The target is an archaeal metallo-beta-lactamase domain-containing protein.

Target sequence: MVTCARAIHTKGSVAYCFEEKAKRTFLKEKALSLGIPEGRLFSKLQRGQEIEVLGKKFTPEDVLSEPSPGRKFVYTGDTKPSGRLADFFRNADALIHDCTYSKDEEDLVEGSAHSTTVQAAEAAKSADVKALYLTHLSQRYQDPKRLEEEAREVFKNSFVAEDFLRVKVAKHKTQY

Starting minibinder: QRKMRKIVEDDNGREYEAEVYADEDDEDLILILDFPFGDDDDDDDRRILMALFMQLIAEFLNEQ

Here is the predicted structure of the unmutated complex.
Amino acid sequence: MVTCARAIHTKGSVAYCFEEKAKRTFLKEKALSLGIPEGRLFSKLQRGQEIEVLGKKFTPEDVLSEPSPGRKFVYTGDTKPSGRLADFFRNADALIHDCTYSKDEEDLVEGSAHSTTVQAAEAAKSADVKALYLTHLSQRYQDPKRLEEEAREVFKNSFVAEDFLRVKVAKHKTQY
Amino acid sequence: QRKMRKIVEDDNGREYEAEVYADEDDEDLILILDFPFGDDDDDDDRRILMALFMQLIAEFLNEQ
């Protein structure tokens, strides 16, 4: 499996993206149902070769799954949304986004590099990410769960890091 | 279950730990960053730490 790491510069910050390559799975049960015997002929198909069974040709396309997109992880420092960032975040399985303030403190972030819970959640929603992880919270907030609920009003799958960040990324299901 | 860990140190001598593994039951990827978010963090240190953690994730996935 081959993975790529990319970076994009923003005003005063950097975003990092990590993405697995898309993958196709050999569909053993489908191959058996087509009358292809297990063994060397499976290996030929897996190597991209055509085979013939009882006068009928089969190709790897007959027995490979739809491509399953790789997992995508994005981290960004505190920054405001932009068109370039939206494309960079697009369809990420996990977006880790700095979030310094509650939406009630928008005046504190005006003209700064910091963002609010709602701004981060709107960015996640616009990019159709699967999960948002909020980091870099101001220490003025005694109950981070309130900030998490605030973000969840905009983007339901939002999480606030407290003592440490725990990210869970589902393995992508094979498309048959 | 294979796990990878990395300990990194910022310019102030603070140590941070990252761990990556796959869940045994559903093969979900689990990333744990022991990442203190204190008042003396700065953007350059956080940026470097996150780049190193992304590298750890890449190493883990390339070795699966």

All structures here are models, so every effect on binding is computed rather than measured.

## Variant 1: A58L

A58, on the binder's helix, rests against target F18. With leucine there, predicted binding is essentially unchanged, and the starting design stays the baseline. L58 keeps F18 and reaches target V2, while binder R46 loses its salt bridge to target D98. There seems to be room for a larger side chain, but no net reward for this one.

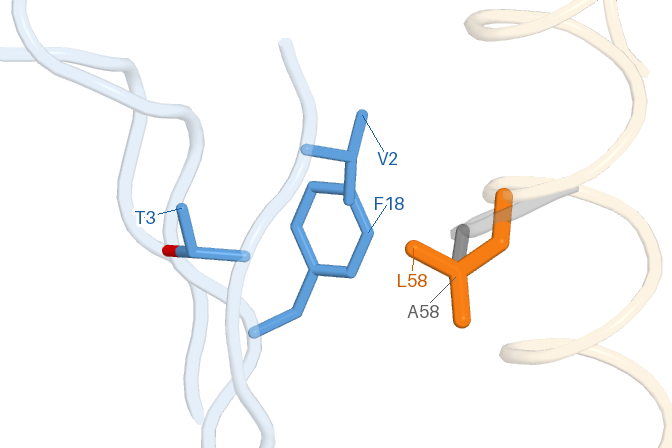
A58L beside target V2, T3 and F18, with the old side chain gray, the new one orange and target residues blue. Dashes in these pictures mark polar contacts in a single prediction; only those that persist from model to model count as bonds in the text.

## Variant 2: A18I, I32E, D43P

I32, on the binder's third strand, lies against target F164. Binder A18 (second strand) has no steady target contact, and D43 (helix) only grazes target G12. This variant is a better predicted binder and becomes the baseline.

E32 keeps F164 and adds a salt bridge to target R166, while I18 and P43 make no lasting contact. The charge pair is the most visible explanation, though the other replacements could help through the binder's fold.

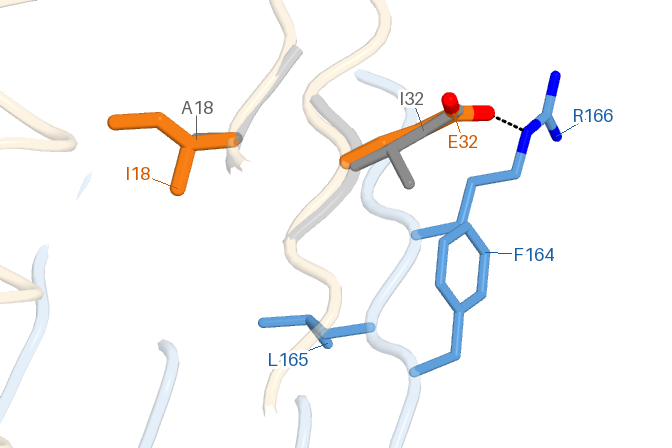
I32E and A18I, with target F164, L165 and R166.

## Variant 3: L29M, D34W, D39T, N62F

On the third strand, L29 touches target F73 and pairs its backbone with V169, and D34 touches target F164. Loop residue D39 hydrogen-bonds to the backbone of target Q139, and helix residue N62 to target T3. The combination is predicted to weaken binding greatly and is dropped.

No reliable bound arrangement emerges. Aromatic rings at two formerly polar positions may be hard to accommodate, but no single replacement can be blamed.

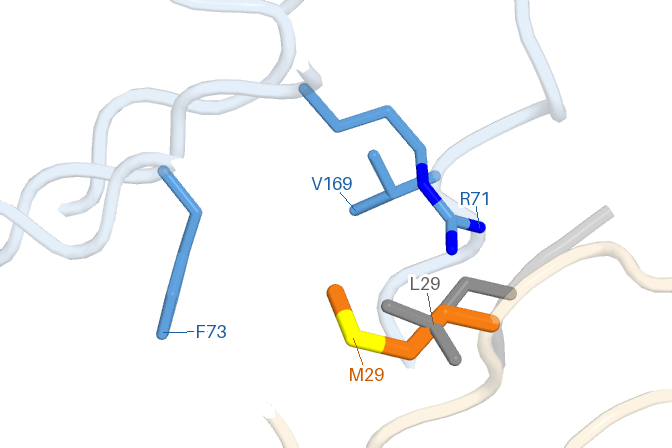
L29M with target R71, F73 and V169.

## Variant 4: D41V, A51I, I57G, A58E

Binder loop residue D41 touches target H136. Along the helix, A51 meets target Y16, I57 meets F18 and F73, and A58 meets F18. The result is predicted to bind much more tightly, and all four replacements enter the baseline.

E58 keeps F18 and hydrogen-bonds to the backbone of target E19. I51 retains Y16, V41 lets go of the target, and G57 only brushes F73. Binder F53 now reaches target L165 and V167. Removing bulk at 57 may let the helix settle differently, with E58 adding a polar anchor, but their contributions cannot be separated.

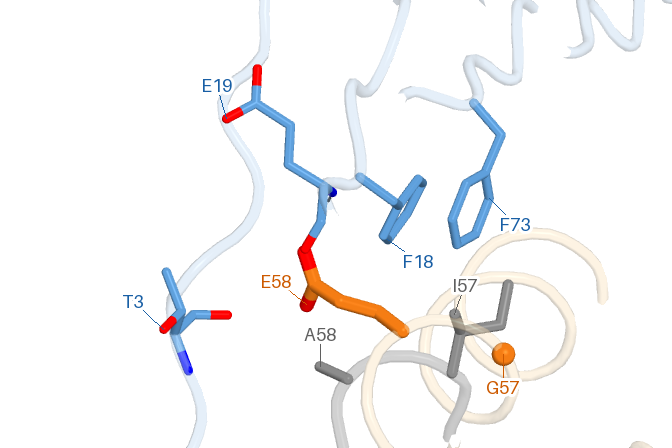
A58E and I57G with target T3, F18, E19 and F73.

## Variant 5: I30V

I30, on the third strand, lies against target R166 and K168. Valine makes a poorer predicted binder, so isoleucine stays. V30 touches the same residues, but binder D28 loses its salt bridge to K168 and E58 its hydrogen bond to target E19. Isoleucine's extra carbon may better support the long stems of these basic side chains.

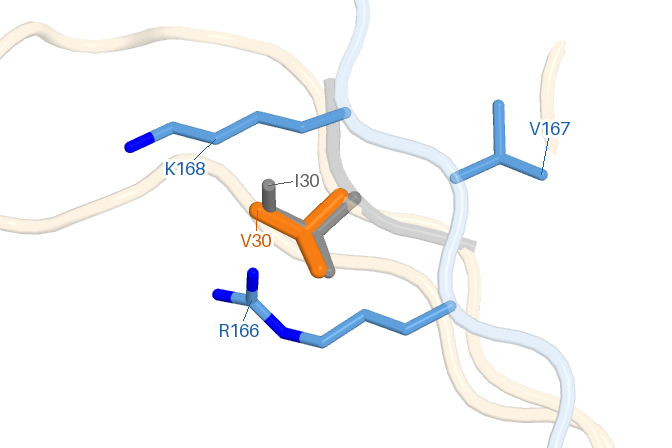
I30V with target R166, V167 and K168.

## Variant 6: P36K

P36 sits in the loop after the third strand, just brushing target D163. The variant is predicted to bind far more weakly and is discarded. K36 reaches target F164, but the binder shifts, losing the D26 salt bridge to target K168 and the D28 hydrogen bond to target K171. Proline's rigidity probably matters more here than its direct contact.

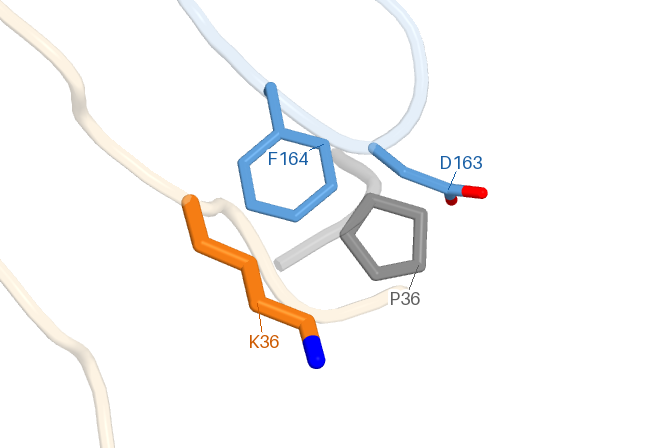
P36K with target D163 and F164, the old binder laid onto the new pose.

## Variant 7: L61F

L61, near the end of the helix, nestles among target E20, R71 and F73. Phenylalanine is predicted to weaken binding sharply, and leucine is kept. F61 has the same neighbors, but binder E58 and N62 both lose their hydrogen bonds to the target E19 backbone. The larger ring plausibly nudges the helix out of position.

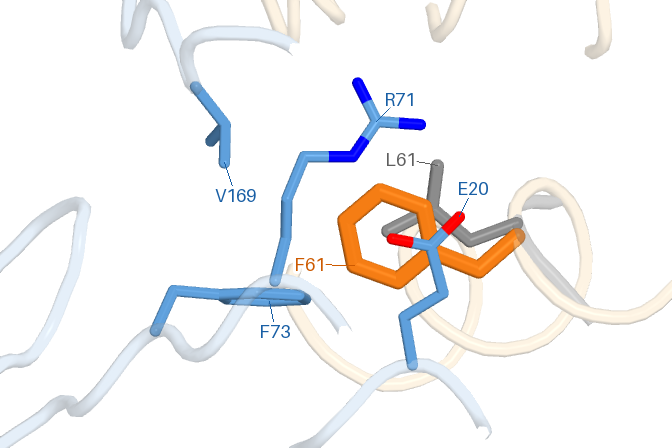
L61F with target E20, R71, F73 and V169.

## Variant 8: L31D, E32S, D34H, R46Q

On the third strand, L31 touches and backbone-pairs with target V167, E32 contacts F164 and salt-bridges R166, and D34 grazes F164. On the helix, R46 salt-bridges target D98 and hydrogen-bonds to H136. This is a much poorer predicted binder, so the baseline stands.

The model cannot place it with confidence. Putting a charge against nonpolar V167 and removing the salt bridges could each be costly.

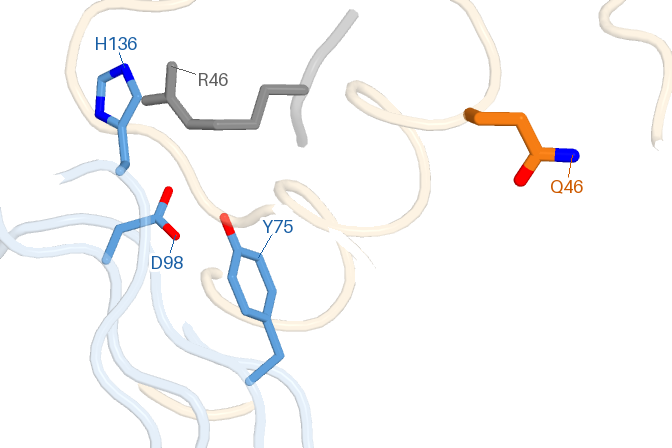
R46Q with target Y75, D98 and H136, the variant laid onto the earlier design's pose.

## Variant 9: F37L, D39Q, R46K

In the binder's loop, F37 contacts target T135, A161 and L165, while D39 skims target L137, S138 and Q139. Helix residue R46 engages target D98 and H136. The variant is predicted to bind more weakly and is set aside.

L37 keeps its neighbors and adds a backbone hydrogen bond with H136, and Q39 hydrogen-bonds to target D163. K46 trades D98 for target D78 and T100. Lysine may be an imperfect substitute for arginine's broad hydrogen-bonding group, though the loop changes could also be responsible.

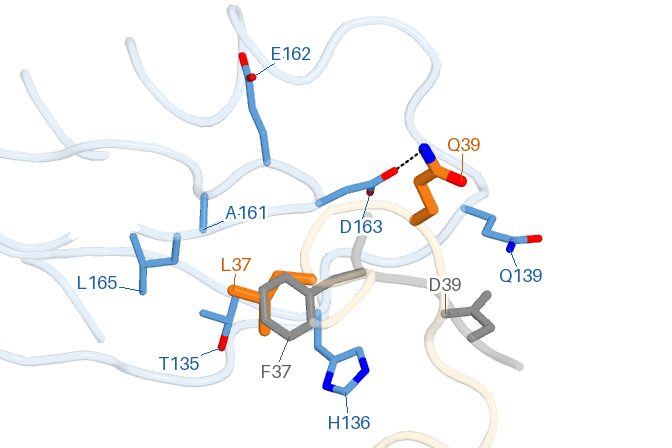
F37L and D39Q with target T135, H136, Q139, D163 and L165 among the residues drawn.

## Variant 10: Y21D, D28W, I51M, M54F

Binder Y21 (second strand) grazes target R166. D28 (third strand) salt-bridges target K168 and hydrogen-bonds to the K171 backbone. On the helix, I51 touches target Y16, and M54 sits among target F18, F73, V74, Y75 and I96. Together the replacements are predicted to weaken binding substantially, and none is kept.

W28 gives up both polar bonds, D21 has no steady contact, and M51 still meets Y16. F54 leaves I96 and spreads to target V2, Y16 and C17. Binder D26 and E27 also lose their salt bridges to K168 and K171, so the added nonpolar contact may not repay the lost charge pairing.

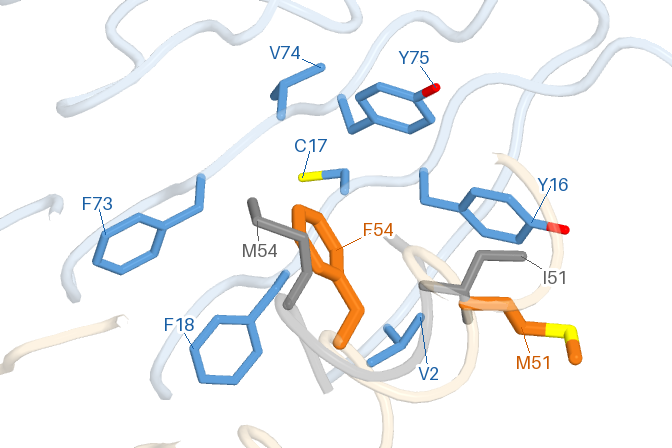
M54F and I51M with target V2, Y16, C17, F18, F73, V74 and Y75.

## Variant 11: L33I, D34T, F35N, N62E

Strand residue L33 backbone-pairs with target L165. Binder D34 and F35 lightly touch target F164, with F35 also near D163. Helix residue N62 hydrogen-bonds to the backbone of target E19 and K21. The outcome is a poorer predicted binder, leaving the baseline in place.

I33 keeps its pairing, T34 stays peripheral, and N35 gains a backbone bond with D163. E62 turns to target T3. Unlike asparagine, glutamate cannot donate a side-chain hydrogen bond, which may explain its departure.

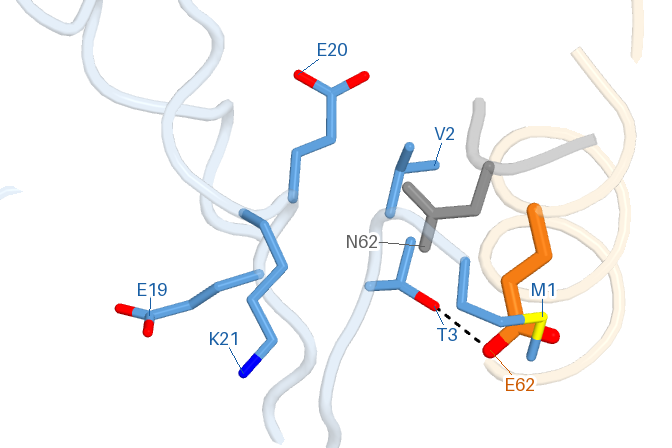
N62E with target T3, E19, E20 and K21 among the residues drawn.

## Variant 12: L33I

Here the only replacement is at L33, the strand partner of target L165. It is predicted to weaken binding and is not adopted. I33 keeps the pairing and adds side-chain contact with L165, but the binder shifts and D26 and D28 lose bonds to target K168 and K171. Branching next to the backbone may fit poorly here, and could have contributed in variant 11 too.

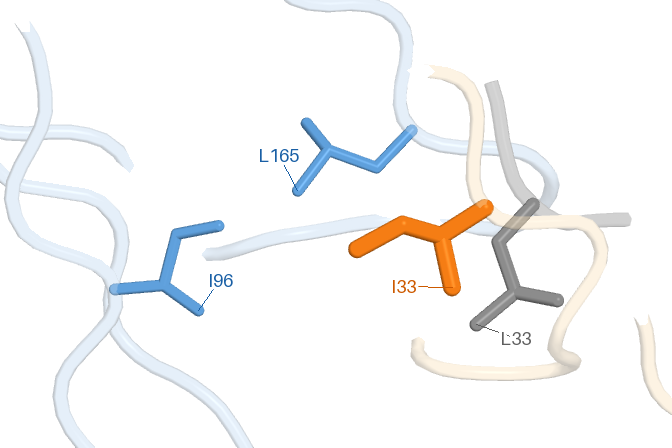
L33I with target I96 and L165.

## Variant 13: Y21Q

Y21, on the second strand, makes only glancing contact with target R166. With glutamine, the design is predicted to bind much more weakly, so tyrosine remains. Q21 has no steady target contact, and binder D26 and I30 both lose target K168. Y21's own contact hardly explains so large an effect. Its ring may brace the binder's sheet, support that Y21D would also have removed.

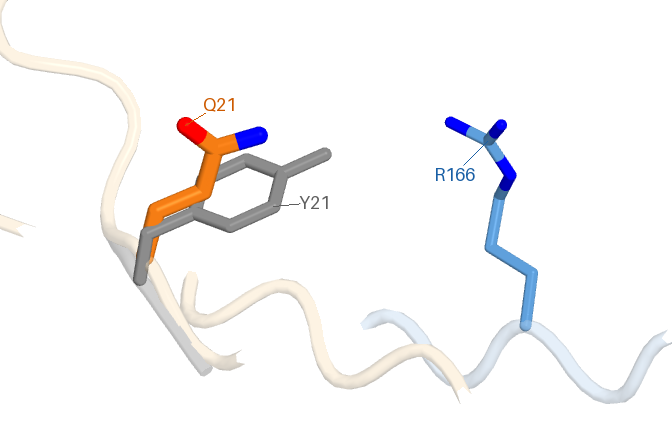
Y21Q with target R166.

## Variant 14: R47F, F53I, L61D

All three positions are on the helix. R47 hydrogen-bonds to target Y16, F53 contacts target L165 and V167, and L61 meets target E20, R71 and F73. This is a far poorer predicted binder and is not carried forward.

No dependable complex is modeled. Aspartate between acidic E20 and nonpolar F73 is one suspect, alongside the lost hydrogen bond and aromatic packing.

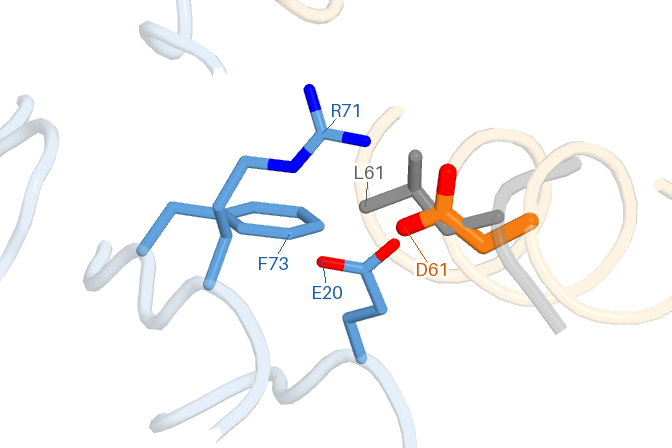
L61D with target E20, R71 and F73, the variant laid onto the earlier design's pose.

## Variant 15: D26S, M50R, E58K

Binder loop residue D26 salt-bridges target K168. On the helix, M50 contacts target Y75 and L165, and E58 touches target F18 and hydrogen-bonds to E19. The variant is predicted to bind far more weakly, and the baseline is retained.

The binder shifts, S26 and K58 lose steady contact, and R50 moves to target V14. Arginine probably suits methionine's nonpolar site poorly, but the lost polar anchors may matter as much.

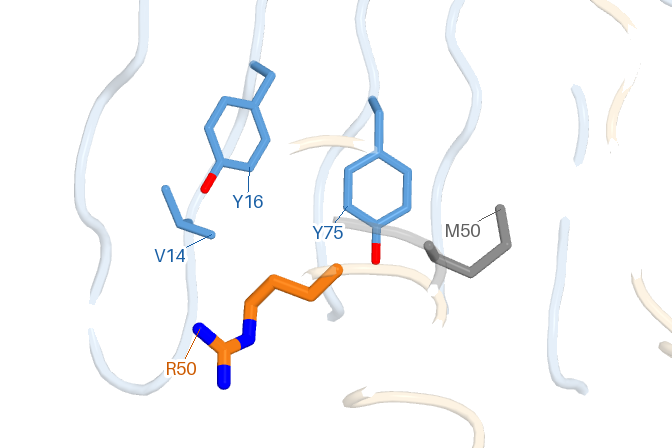
M50R with target V14, Y16 and Y75, the old binder laid onto the new pose.

## Variant 16: E27R

E27, on the third strand, salt-bridges target K171 and has a backbone hydrogen bond to target R71. Arginine is predicted to weaken binding severely, so glutamate stays. R27 keeps the R71 bond but loses K171, and neighboring binder D26 loses target K168. Repulsion from this lysine-rich stretch is the likely cause.

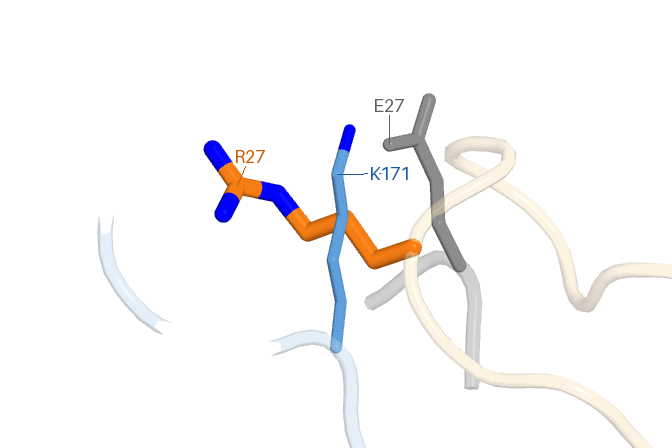
E27R with target K171.

## Variant 17: L31M

L31, in the middle of the third strand, touches and backbone-pairs with target V167. Methionine is predicted to strengthen binding and joins the baseline. M31 preserves the pairing and exchanges side-chain contact with V167 for target F73, although binder R46 loses its hydrogen bond to target H136. The flexible, unbranched chain probably reaches the ring without straining the strand.

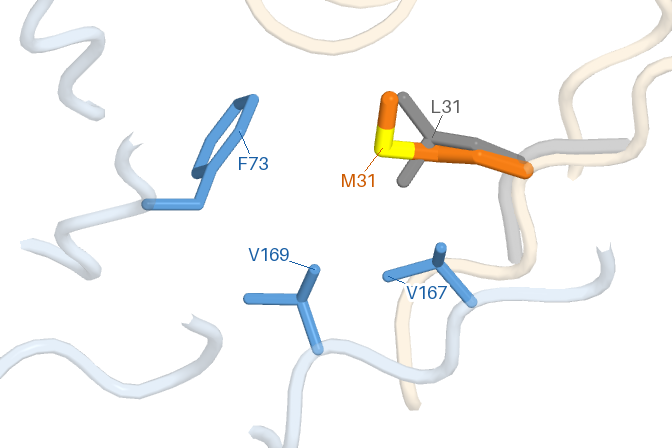
L31M with target F73, V167 and V169.

## What this target wants

The best design is variant 17, which carries A18I, L31M, I32E, D41V, D43P, A51I, I57G and A58E and is predicted to bind much more tightly than the starting design.

Final sequence: QRKMRKIVEDDNGREYEIEVYADEDDEDLIMELDFPFGDDVDPDDRRILMILFMQLGEEFLNEQ

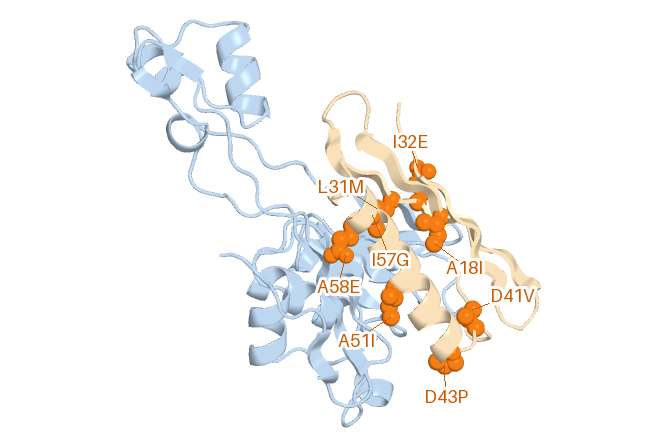
The final complex, with the target pale blue, the binder pale orange and side chains that differ from the start as orange spheres.

The predictions favor a binder strand whose L29, M31 and L33 pair with the backbone of target V169, V167 and L165. Flexible methionine at 31 and leucine at 33 suit this stretch, with isoleucine at 30. Acidic binder residues D26, E27, D28 and E32 complement target K168, K171 and R166.

They also favor a helix presenting nonpolar M50, I51, F53, M54 and L61 to the surface formed by target Y16, F18, F73, Y75, L165 and V167. Polar anchors flank it: binder R46 at target D98, and E58 and N62 at the backbone around target E19. Support for most of these helix positions, and for glycine at 57, comes from combined replacements.

The models argue against a positive charge at binder position 27, valine at 30, isoleucine at 33 and phenylalanine at 61. Charges on the nonpolar contact face look risky too. Binder Y21 and P36 are worth keeping despite their slight contact, probably because they hold the binder in shape.